Biochemist: Let's put the two chains down first. The target is the C-terminal sensor domain of a DeoR-like transcriptional repressor from Enterobacteriaceae, possibly one domain of the full protein: MKRSIAQAAVELVKPGHRIILDSGTTTFEIARMLRQHTDVIAMTNGMNVANALLEAEGVELLMTGGHLRRQSQSFYGDRAEQSLQNYHFDLLFLGVDAIDLDRGEYA
The binder is a nanobody of 117 residues, and this is the starting design: QVQLVESGGGLVQAGGSLRLSCAASGITYPIWFMAWYRQDPGKQRALVARIFSNGDIKYDDSVKGRFTISRDNAKNTVHLQMNSLKPEDTAVYYCNAVTLGTLSLYWGQGTQVTVSS

Co-folded model of the target and the binder:
């Protein structure tokens, strides 16, 4: 079977999940594939990822805020750090990697 | 540049102990969490232990009571004290860190742990 990294990653996302998406190109493709998902909360530090999720009505979009790095179109700094603290997340999609915080798996 | 360097691996007899250390250098943003994973041949990396900057810790059930993870936030260093080692603990152990600000993910190159009976 020849499926993309993004497609394999999207199959991990289930209703009730709270996920993190960074600002990379693989993560952007994951965001584009979430348009059919429901009952998902997604937090991102990437403007490109946020834009891809505008039409994903079943995904609650949260942005970290902070200071914008124009080159990467991603946010950083104290506010971005604070928005991630003290929240539970189920899945982290960081670049080409997927981390399941509930089950300890790496993909 | 960012580097995670593991140390403390090696060969030890069953029932023995090892202390793994991982030092992160070149990281200018706060680290959200650090973790140890292990990899058996032909399998995915599996979590051994994770410690968050707020002190929350998660262990895999197979190591609870035998392994202790600890973190020196000031030095960006994580340790894994491995006691009562068993032959099934034999694996390559990898250090992992994720930064809070930029959500950057880093891996070390791994250190071999071999437990002989």
């Amino acid at each position: 079977m020849k499926r993309s990294i993004a497609q394999a990653a999207v199959e991990l996302v289930k209703p009730g999940h709270r996920i993190i998406l960074d600002s990379g190109t693989t993560t952007f493709e994951i965001a584009r594939m979430l348009r059919q998902h429901t009952d998902v909360i997604a937090m991102t530090n990437g403007m490109n990822v946020a834009n891809a999720l505008l039409e994903a009505e079943g995904v609650e979009l949260l942005m970290t805020g902070g200071h914008l790095r124009r080159q990467s179109q991603s946010f950083y700094g104290d506010r971005a750090e604070q928005s991630l603290q003290n929240y539970h997340f189920d899945l982290l999609f960081l670049g080409v990697d997927a981390i399941d915080l509930d089950r300890g798996e790496y993909a | 540049q960012v580097q995670l360097v593991e140390s403390g691996g090696g060969l030890v007899q069953a029932g023995g102990s090892l202390r793994l250390s991982c030092a992160a250098s070149g990281i200018t943003y706060p680290i959200w969490f650090m973790a140890w994973y292990r990899q058996d041949p032909g399998k995915q990396r599996a979590l051994v232990a994770r410690i968050f900057s707020n002190g929350d810790i998660k262990y895999d059930d197979s190591v609870k009571g035998r392994f202790t993870i600890s973190r020196d936030n000031a030095k960006n260093t994580v340790h894994l004290q491995m006691n009562s080692l068993k032959p099934e603990d034999t694996a390559v152990y990898y250090c992992n860190a994720v930064t809070l600000g930029t959500l950057s993910l880093y891996w070390g190159q791994g250190t071999q742990v071999t437990v002989s009976s």
Where does it sit?

Structural biologist: On a mostly greasy patch with charged edges. In the starting model, the binder's Trp32 and Phe33 in CDR1 and Leu103 and Leu105 in CDR3 cover target residues such as Ile20, Leu84, Phe89, Leu92 and Leu94. Binder Leu100 lies against a target helix at Glu81 and Leu84, plus nearby Gln85. CDR2 faces the target loop from Leu101 to Ala107. Numbering is sequential along each chain, not an antibody scheme. Structures and binding effects alike come from a prediction model's scoring of the interface; none has been measured.

Biochemist: The first step combines Pro30Ile in CDR1 with Leu100His and Thr102Gln in CDR3. What happens?

Structural biologist: Predicted affinity falls sharply, so the starting design stays as the template. Pro30 and Leu100 both pack against the target's Glu81, and Leu100 also covers Leu84 and Gln85; Thr102 only grazes Asn45 and Tyr76. The model finds no reliable placement for the variant, so its new contacts can't be read. Polar histidine may suit the greasy part of Leu100's spot poorly, but the three changes can't be separated.

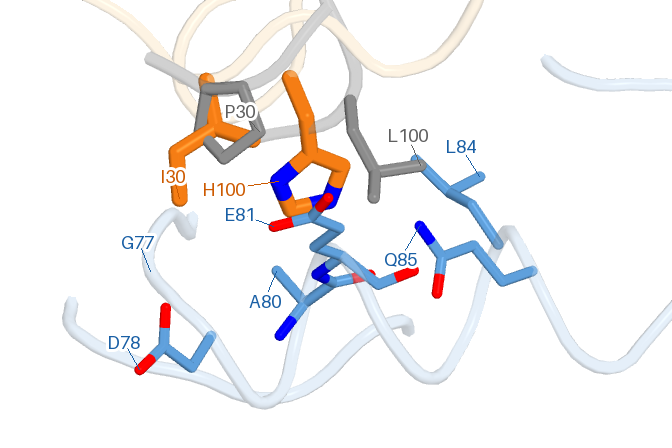
Pro30Ile and Leu100His near the target's Glu81, Leu84 and Gln85, with the old side chains in gray, the new ones in orange and the target's residues in blue. In every panel, a dashed line is a polar contact in that particular model; the text counts only contacts that most of the models share.

Biochemist: Next, Tyr29Trp in CDR1 goes with Leu103Tyr and Leu105Met in CDR3.

Structural biologist: This one is much less likely to bind, by the model, and the template is unchanged. Before the step, Tyr29 hydrogen-bonds to the target's Arg69, Leu103 fills a spot between Ile20, Asn45 and Leu84, and Leu105 packs on Leu94, Asp97 and Ile99. Again no trustworthy pose emerges. Tryptophan can't stand in for tyrosine's hydroxyl, which may matter here, though nothing isolates that change.

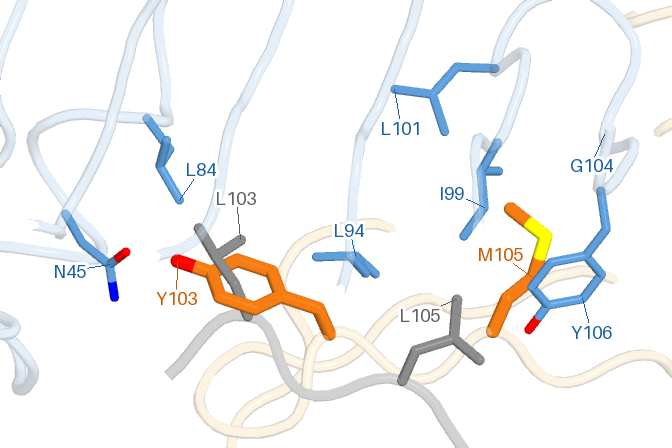
Leu103Tyr and Leu105Met near the target's Asn45, Leu84, Leu94 and Ile99.

Biochemist: Pro30Lys, Asn54Asp in CDR2 and Leu100Met come together in the following step.

Structural biologist: The set is predicted to be beneficial, and it becomes the new template. Met100 keeps Leu100's contacts with Glu81, Leu84 and Gln85. Lys30 makes only light contact with Glu81 and Gln85, but its positive charge probably suits the acidic Glu81. Residue 54 has no steady contact either way. Elsewhere, Phe33 now reaches the target's Ile99, and Gly101 gains a backbone-to-backbone hydrogen bond with Gly77. Credit belongs to the trio, not to any one member.

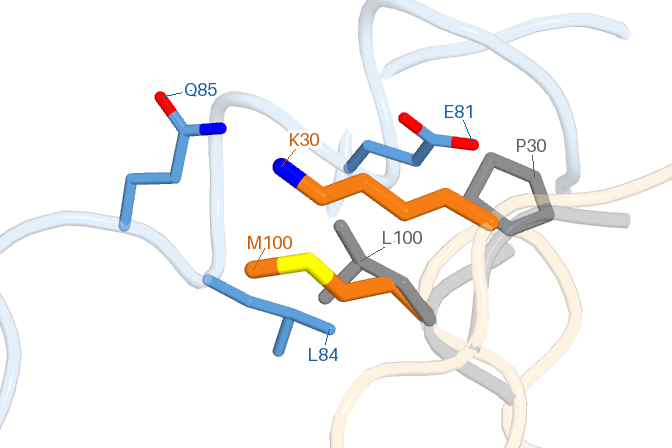
Pro30Lys and Leu100Met beside the target's Glu81, Leu84 and Gln85.

Biochemist: On that template, three neighbors in CDR3 change: Gly101Leu/Thr102Ala/Leu103Phe.

Structural biologist: Computed binding goes down by a wide margin, and the template stays. Gly101 has its backbone bond to Gly77 to lose, and Leu103 its packing on Ile20, Asn45 and Leu84. Thr102 makes only glancing contact with Asn45, Arg69 and Tyr76. The variant has no dependable pose. Added bulk at 101 and 103 may crowd this stretch, but that is a guess about the combination.

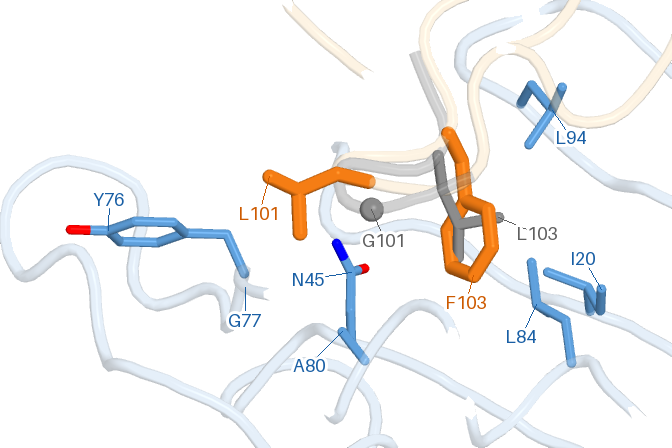
Gly101Leu and Leu103Phe near the target's Ile20, Asn45, Gly77 and Leu84.

Biochemist: What about Tyr29Leu, Lys58Arg at the end of CDR2, and Thr102Arg?

Structural biologist: Strongly deleterious, the model predicts; the template holds. Leu29 loses both the hydrogen bond to Arg69 and the packing on Tyr76. Arg58 keeps the positive charge but not Lys58's hydrogen bond to the backbone of Asp102, and it only grazes Leu101 and Arg103. Arg102 packs on Tyr76 but lies close to the target's Arg69, where like charges should repel. The Gly101 bond to Gly77 goes too. Which loss weighs most is unknown.

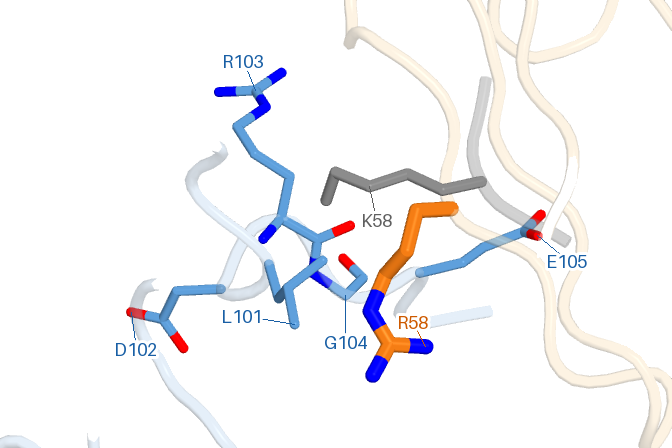
Lys58Arg beside the target's Leu101, Asp102 and Arg103.

Biochemist: Now a single change, Met100Leu, which puts back the original residue.

Structural biologist: Predicted affinity falls, though not drastically, so methionine stays in the template. Leu100 touches the same three residues, Glu81, Leu84 and Gln85. The only listed loss is at a distance, where Trp32 no longer packs on Phe89. The contacts hardly explain the drop, but this step does isolate a predicted preference for methionine over leucine.

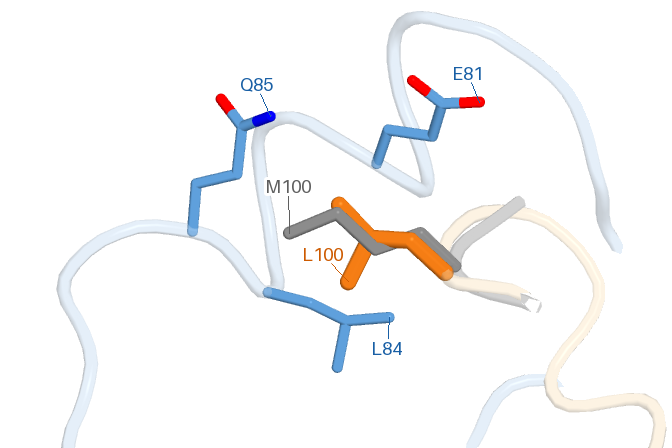
Met100Leu against the target's Glu81, Leu84 and Gln85.

Biochemist: Then Lys58His, Gly101Ser and Leu103Tyr.

Structural biologist: The trio is predicted to weaken binding severely, and the template carries on. His58 gives up the hydrogen bond to the Asp102 backbone and the packing on Arg103. Ser101 gains packing on Tyr76, Gly77 and Glu81 but loses the backbone bond to Gly77. Tyr103 keeps all of Leu103's contacts and adds Thr64, so more contact at that spot doesn't rescue the design. The loss of Lys58's bond is a plausible contributor, not a proven one.

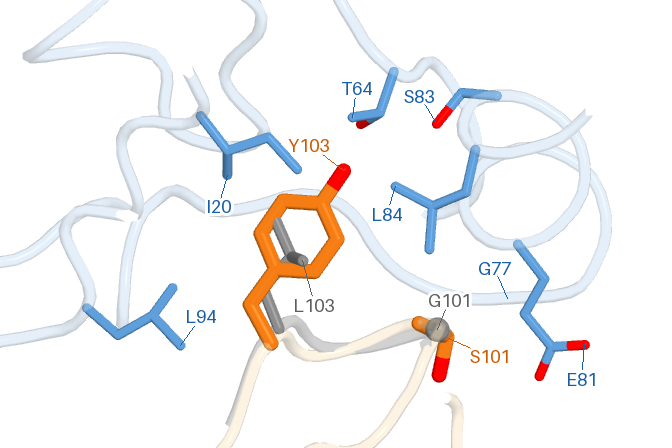
Gly101Ser and Leu103Tyr near the target's Ile20, Thr64, Gly77 and Leu84.

Biochemist: Lys58Gln and Leu103Tyr next, this time with Met100Gln.

Structural biologist: Far less likely to bind than the template, by the model, which therefore stays. No reliable pose is available. At stake are Lys58's hydrogen bond to the Asp102 backbone, Met100's packing on Glu81, Leu84 and Gln85, and Leu103's packing on Ile20, Asn45 and Leu84. Glutamine is neutral at 58 and more polar than methionine at 100, and either could hurt; the step doesn't say which.

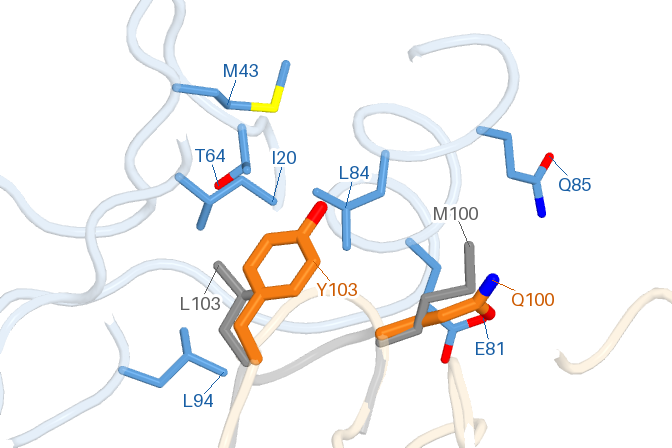
Met100Gln and Leu103Tyr, laid onto the earlier design's pose, near the target's Ile20, Glu81, Leu84 and Gln85.

Biochemist: Met100Glu, on its own?

Structural biologist: Computed binding goes down, a plain loss rather than a collapse, and the template is kept. Glu100 still packs on Glu81 and Leu84 but no longer on Gln85. It also brings a negative charge close to Glu81, and that repulsion is the likely problem. Phe33's contact with Ile99 and Gly101's bond to Gly77 disappear as well.

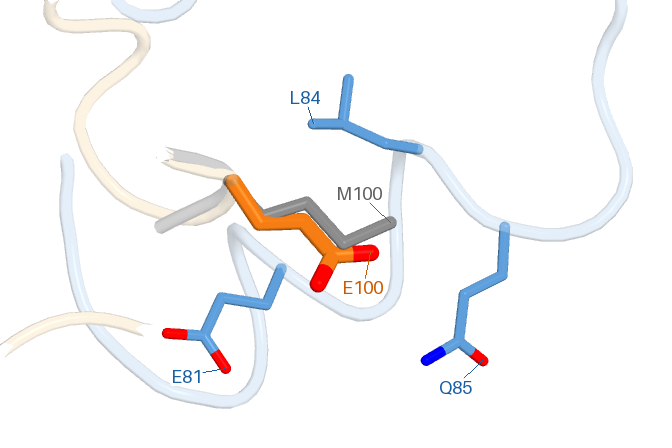
Met100Glu beside the target's Glu81, Leu84 and Gln85.

Biochemist: The next step joins Lys30Ser in CDR1 with Phe52Met and Asp56Trp in CDR2.

Structural biologist: It is predicted to strengthen binding, and all three changes enter the template. Ser30 hydrogen-bonds to Glu81, where Lys30 made only light contact. Trp56 packs on Arg103, Gly104, Glu105 and Tyr106, where Asp56 touched nothing steadily. Met52, by contrast, loses Phe52's contact with Leu101. Nearby, Gly55 and Ile57 gain backbone-to-backbone bonds with Ala107 and Glu105, and Arg50 a hydrogen bond to the Asp102 backbone. Trp56's broad aromatic surface probably helps, but it isn't tested alone.

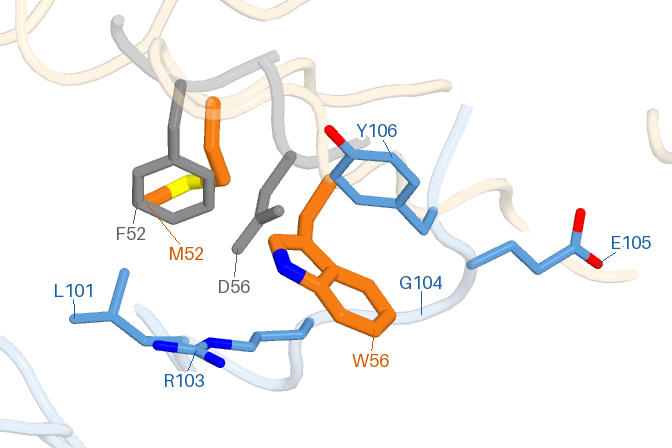
Phe52Met and Asp56Trp along the target's loop from Leu101 to Tyr106.

Biochemist: Leu105Phe, alone, in CDR3.

Structural biologist: Predicted affinity drops steeply; Leu105 remains in the template. Phe105 still packs on Leu94 and trades Asp97 for Ile99. Asp54 even gains a salt bridge with Arg103, while Lys58 stops packing on Asp102. Those contacts don't explain so large a fall. The extra size of phenylalanine may be poorly tolerated here.

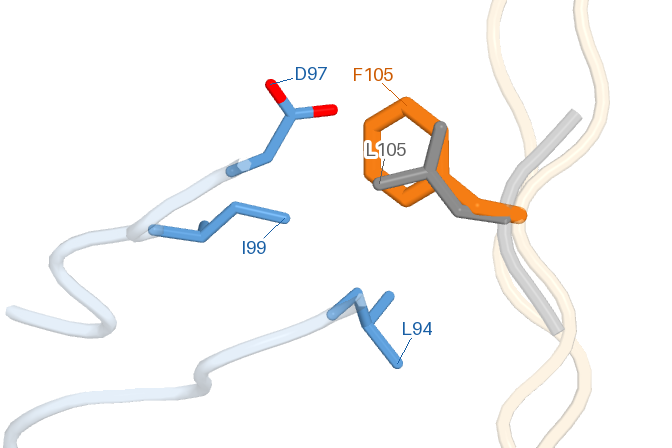
Leu105Phe near the target's Leu94, Asp97 and Ile99.

Biochemist: And Phe33Gln in CDR1?

Structural biologist: Highly deleterious, according to the model, so the template keeps phenylalanine. Phe33 packs on Leu92, Ile99 and Leu101; Gln33 loses Leu92 and only brushes the other two. A polar side chain is a poor match for three greasy neighbors, which is the likely reason. Met52 picks up Leu101, but that doesn't make up the difference.

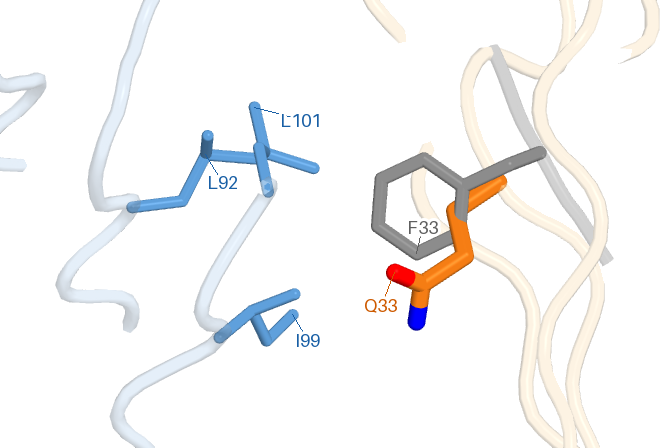
Phe33Gln facing the target's Leu92, Ile99 and Leu101.

Biochemist: Another trio: Trp56Asn, Met100Leu and Leu105Gln.

Structural biologist: This is predicted to weaken binding, clearly but not extremely, and the template stands. Asn56 keeps Arg103 and hydrogen-bonds to the backbone of Gly104, but it loses the packing on Glu105 and Tyr106. Leu100 holds its usual contacts. Gln105 still packs on Leu94 and hydrogen-bonds to Asp97. Losing the aromatic surface at 56 may cost more than the new polar bonds return, though the changes are tangled together.

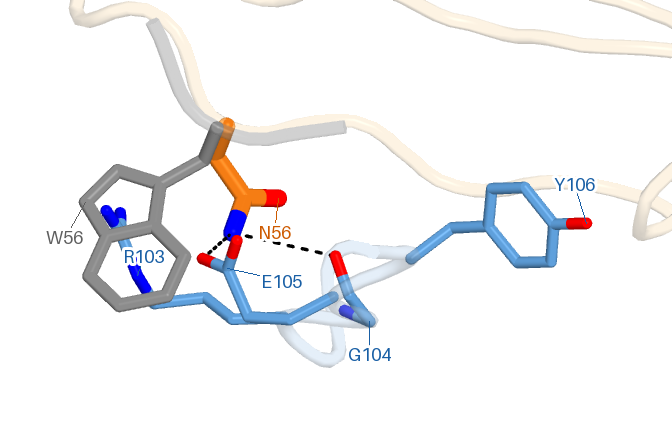
Trp56Asn beside the target's Arg103, Gly104, Glu105 and Tyr106.

Biochemist: Arg50Gly in CDR2 removes a whole side chain. What does the model say?

Structural biologist: Computed binding goes up, and Gly50 joins the template. That is surprising, since Arg50 hydrogen-bonds to the backbones of Asp100 and Asp102 and Gly50 touches nothing steadily. In exchange, Met52 now packs on Leu101, Asp54 hydrogen-bonds to Tyr106, and Trp32 reaches Leu84. Some packing by Trp32, Phe33 and Trp56 is lost. The smaller residue may give its neighbors room, but the contacts are mixed. As a single change, it does earn the predicted gain itself.

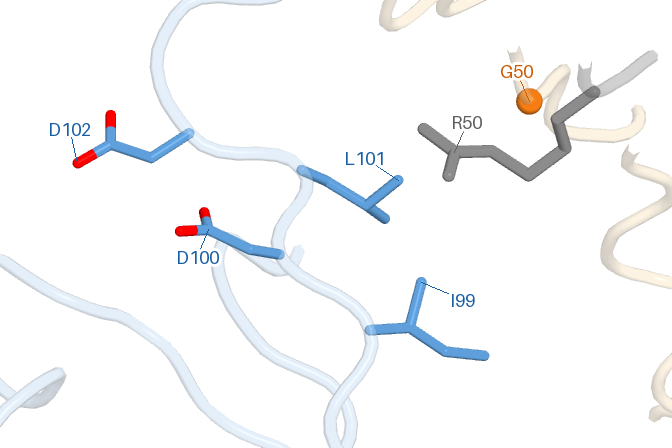
Arg50Gly near the target's Asp100, Leu101 and Asp102.

Biochemist: Tyr29Phe, Ser30Tyr and Thr102Ser follow.

Structural biologist: The model predicts a large loss, and the template doesn't move. Tyr29 now packs on Gly77 and Glu81, and Ser30 bonds to Glu81 through both its side chain and its backbone. Thr102 makes only light contacts. With no dependable pose, the fate of these contacts is unknown. Bulky tyrosine in place of small serine may disturb the bonding to Glu81, but the other two changes confuse the picture.

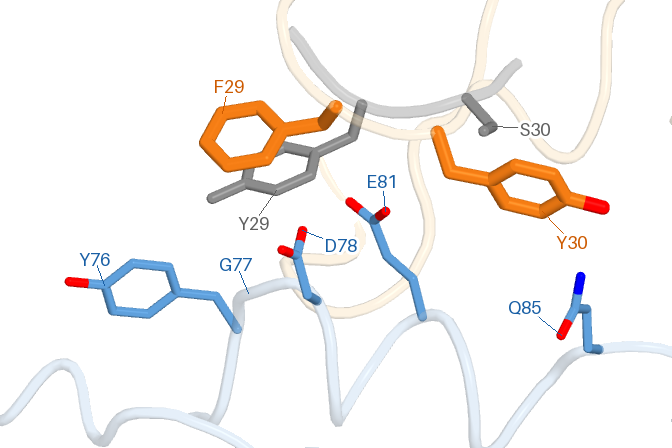
Tyr29Phe and Ser30Tyr near the target's Gly77 and Glu81.

Biochemist: How about Tyr29Ser, Gly55Tyr and Met100Gly?

Structural biologist: Much less likely to bind, by the model; the template is retained. Two packing side chains shrink at once: Tyr29, on Gly77 and Glu81, and Met100, on Glu81, Leu84 and Gln85. Gly55, which lightly touches Glu105, Tyr106 and Ala107, becomes large. The model gives no reliable pose. Lost packing surface is a reasonable suspect, but the blame can't be divided.

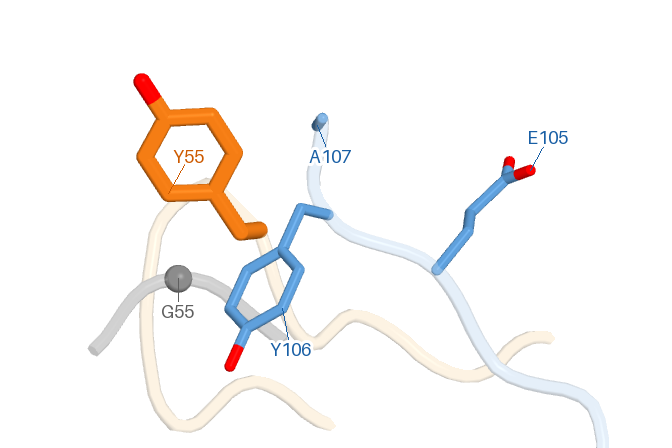
Gly55Tyr, laid onto the earlier design's pose, near the target's Glu105, Tyr106 and Ala107.

Biochemist: Trp32Met, by itself?

Structural biologist: Predicted affinity falls heavily, so Trp32 stays. Met32 still packs on Leu84 and Phe89 but loses Ile20 and Leu92, so the smaller side chain probably covers too little. In CDR2, Asp54 loses its hydrogen bond to Tyr106, and Trp56 its packing on His88 and Gly104. Met52 gains Phe89, without making up for it.

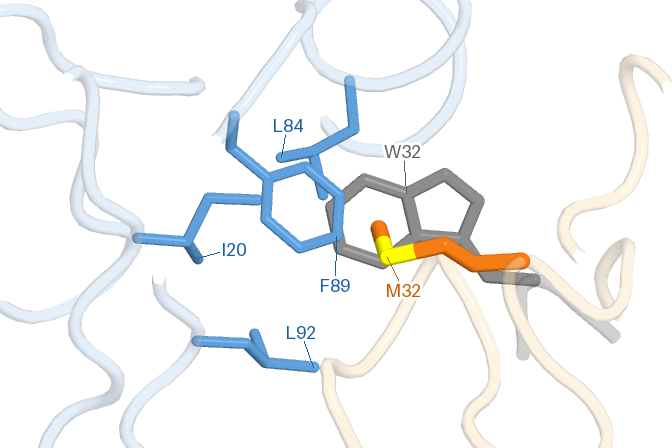
Trp32Met against the target's Ile20, Leu84, Phe89 and Leu92.

Biochemist: So which design comes out on top?

Structural biologist: The template from the Arg50Gly step, predicted to bind far better than the start. It carries Pro30Ser, Arg50Gly, Phe52Met, Asn54Asp, Asp56Trp and Leu100Met: QVQLVESGGGLVQAGGSLRLSCAASGITYSIWFMAWYRQDPGKQRALVAGIMSDGWIKYDDSVKGRFTISRDNAKNTVHLQMNSLKPEDTAVYYCNAVTMGTLSLYWGQGTQVTVSS

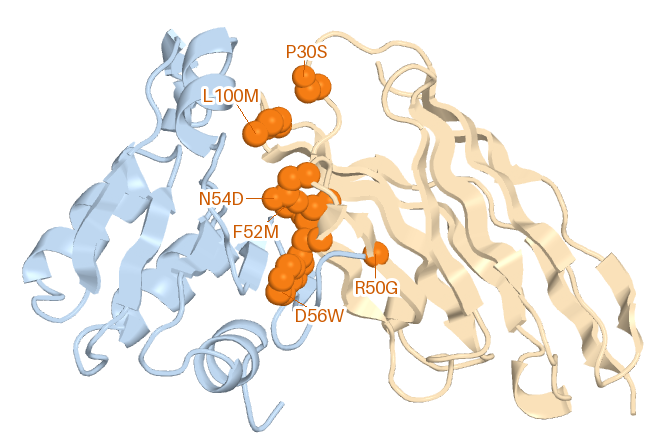
The whole final complex, with the target in pale blue, the binder in pale orange and the side chains that differ from the start as orange spheres.

Biochemist: What does this target want from a binder, then?

Structural biologist: The predictions favor large, greasy side chains in the center: Trp32 over Ile20, Leu84, Phe89 and Leu92, and Phe33 over Ile99 and Leu101. Single changes support both. Leu105 belongs there too, with phenylalanine alone strongly disfavored. Against the helix, methionine at 100 is favored over leucine, and over glutamate, whose charge meets Glu81. Serine at 30 suits Glu81 by hydrogen bonding, and tryptophan at 56 suits the Gly104 to Tyr106 loop, though both arrived in company. Glycine at 50 is favored on its own evidence.

Biochemist: And what should be avoided?

Structural biologist: Polar or acidic residues in the greasy center or at 100, and extra positive charge near Arg69. Be cautious with Tyr29, Lys58, Gly101, Thr102 and Leu103: every step that changes them is predicted to do much worse, but always in combination. Lys58 has the clearest role, bonding to the backbones of Asp100 and Asp102 and pairing its charge with Asp100. The others need single changes before anyone can say how much each matters.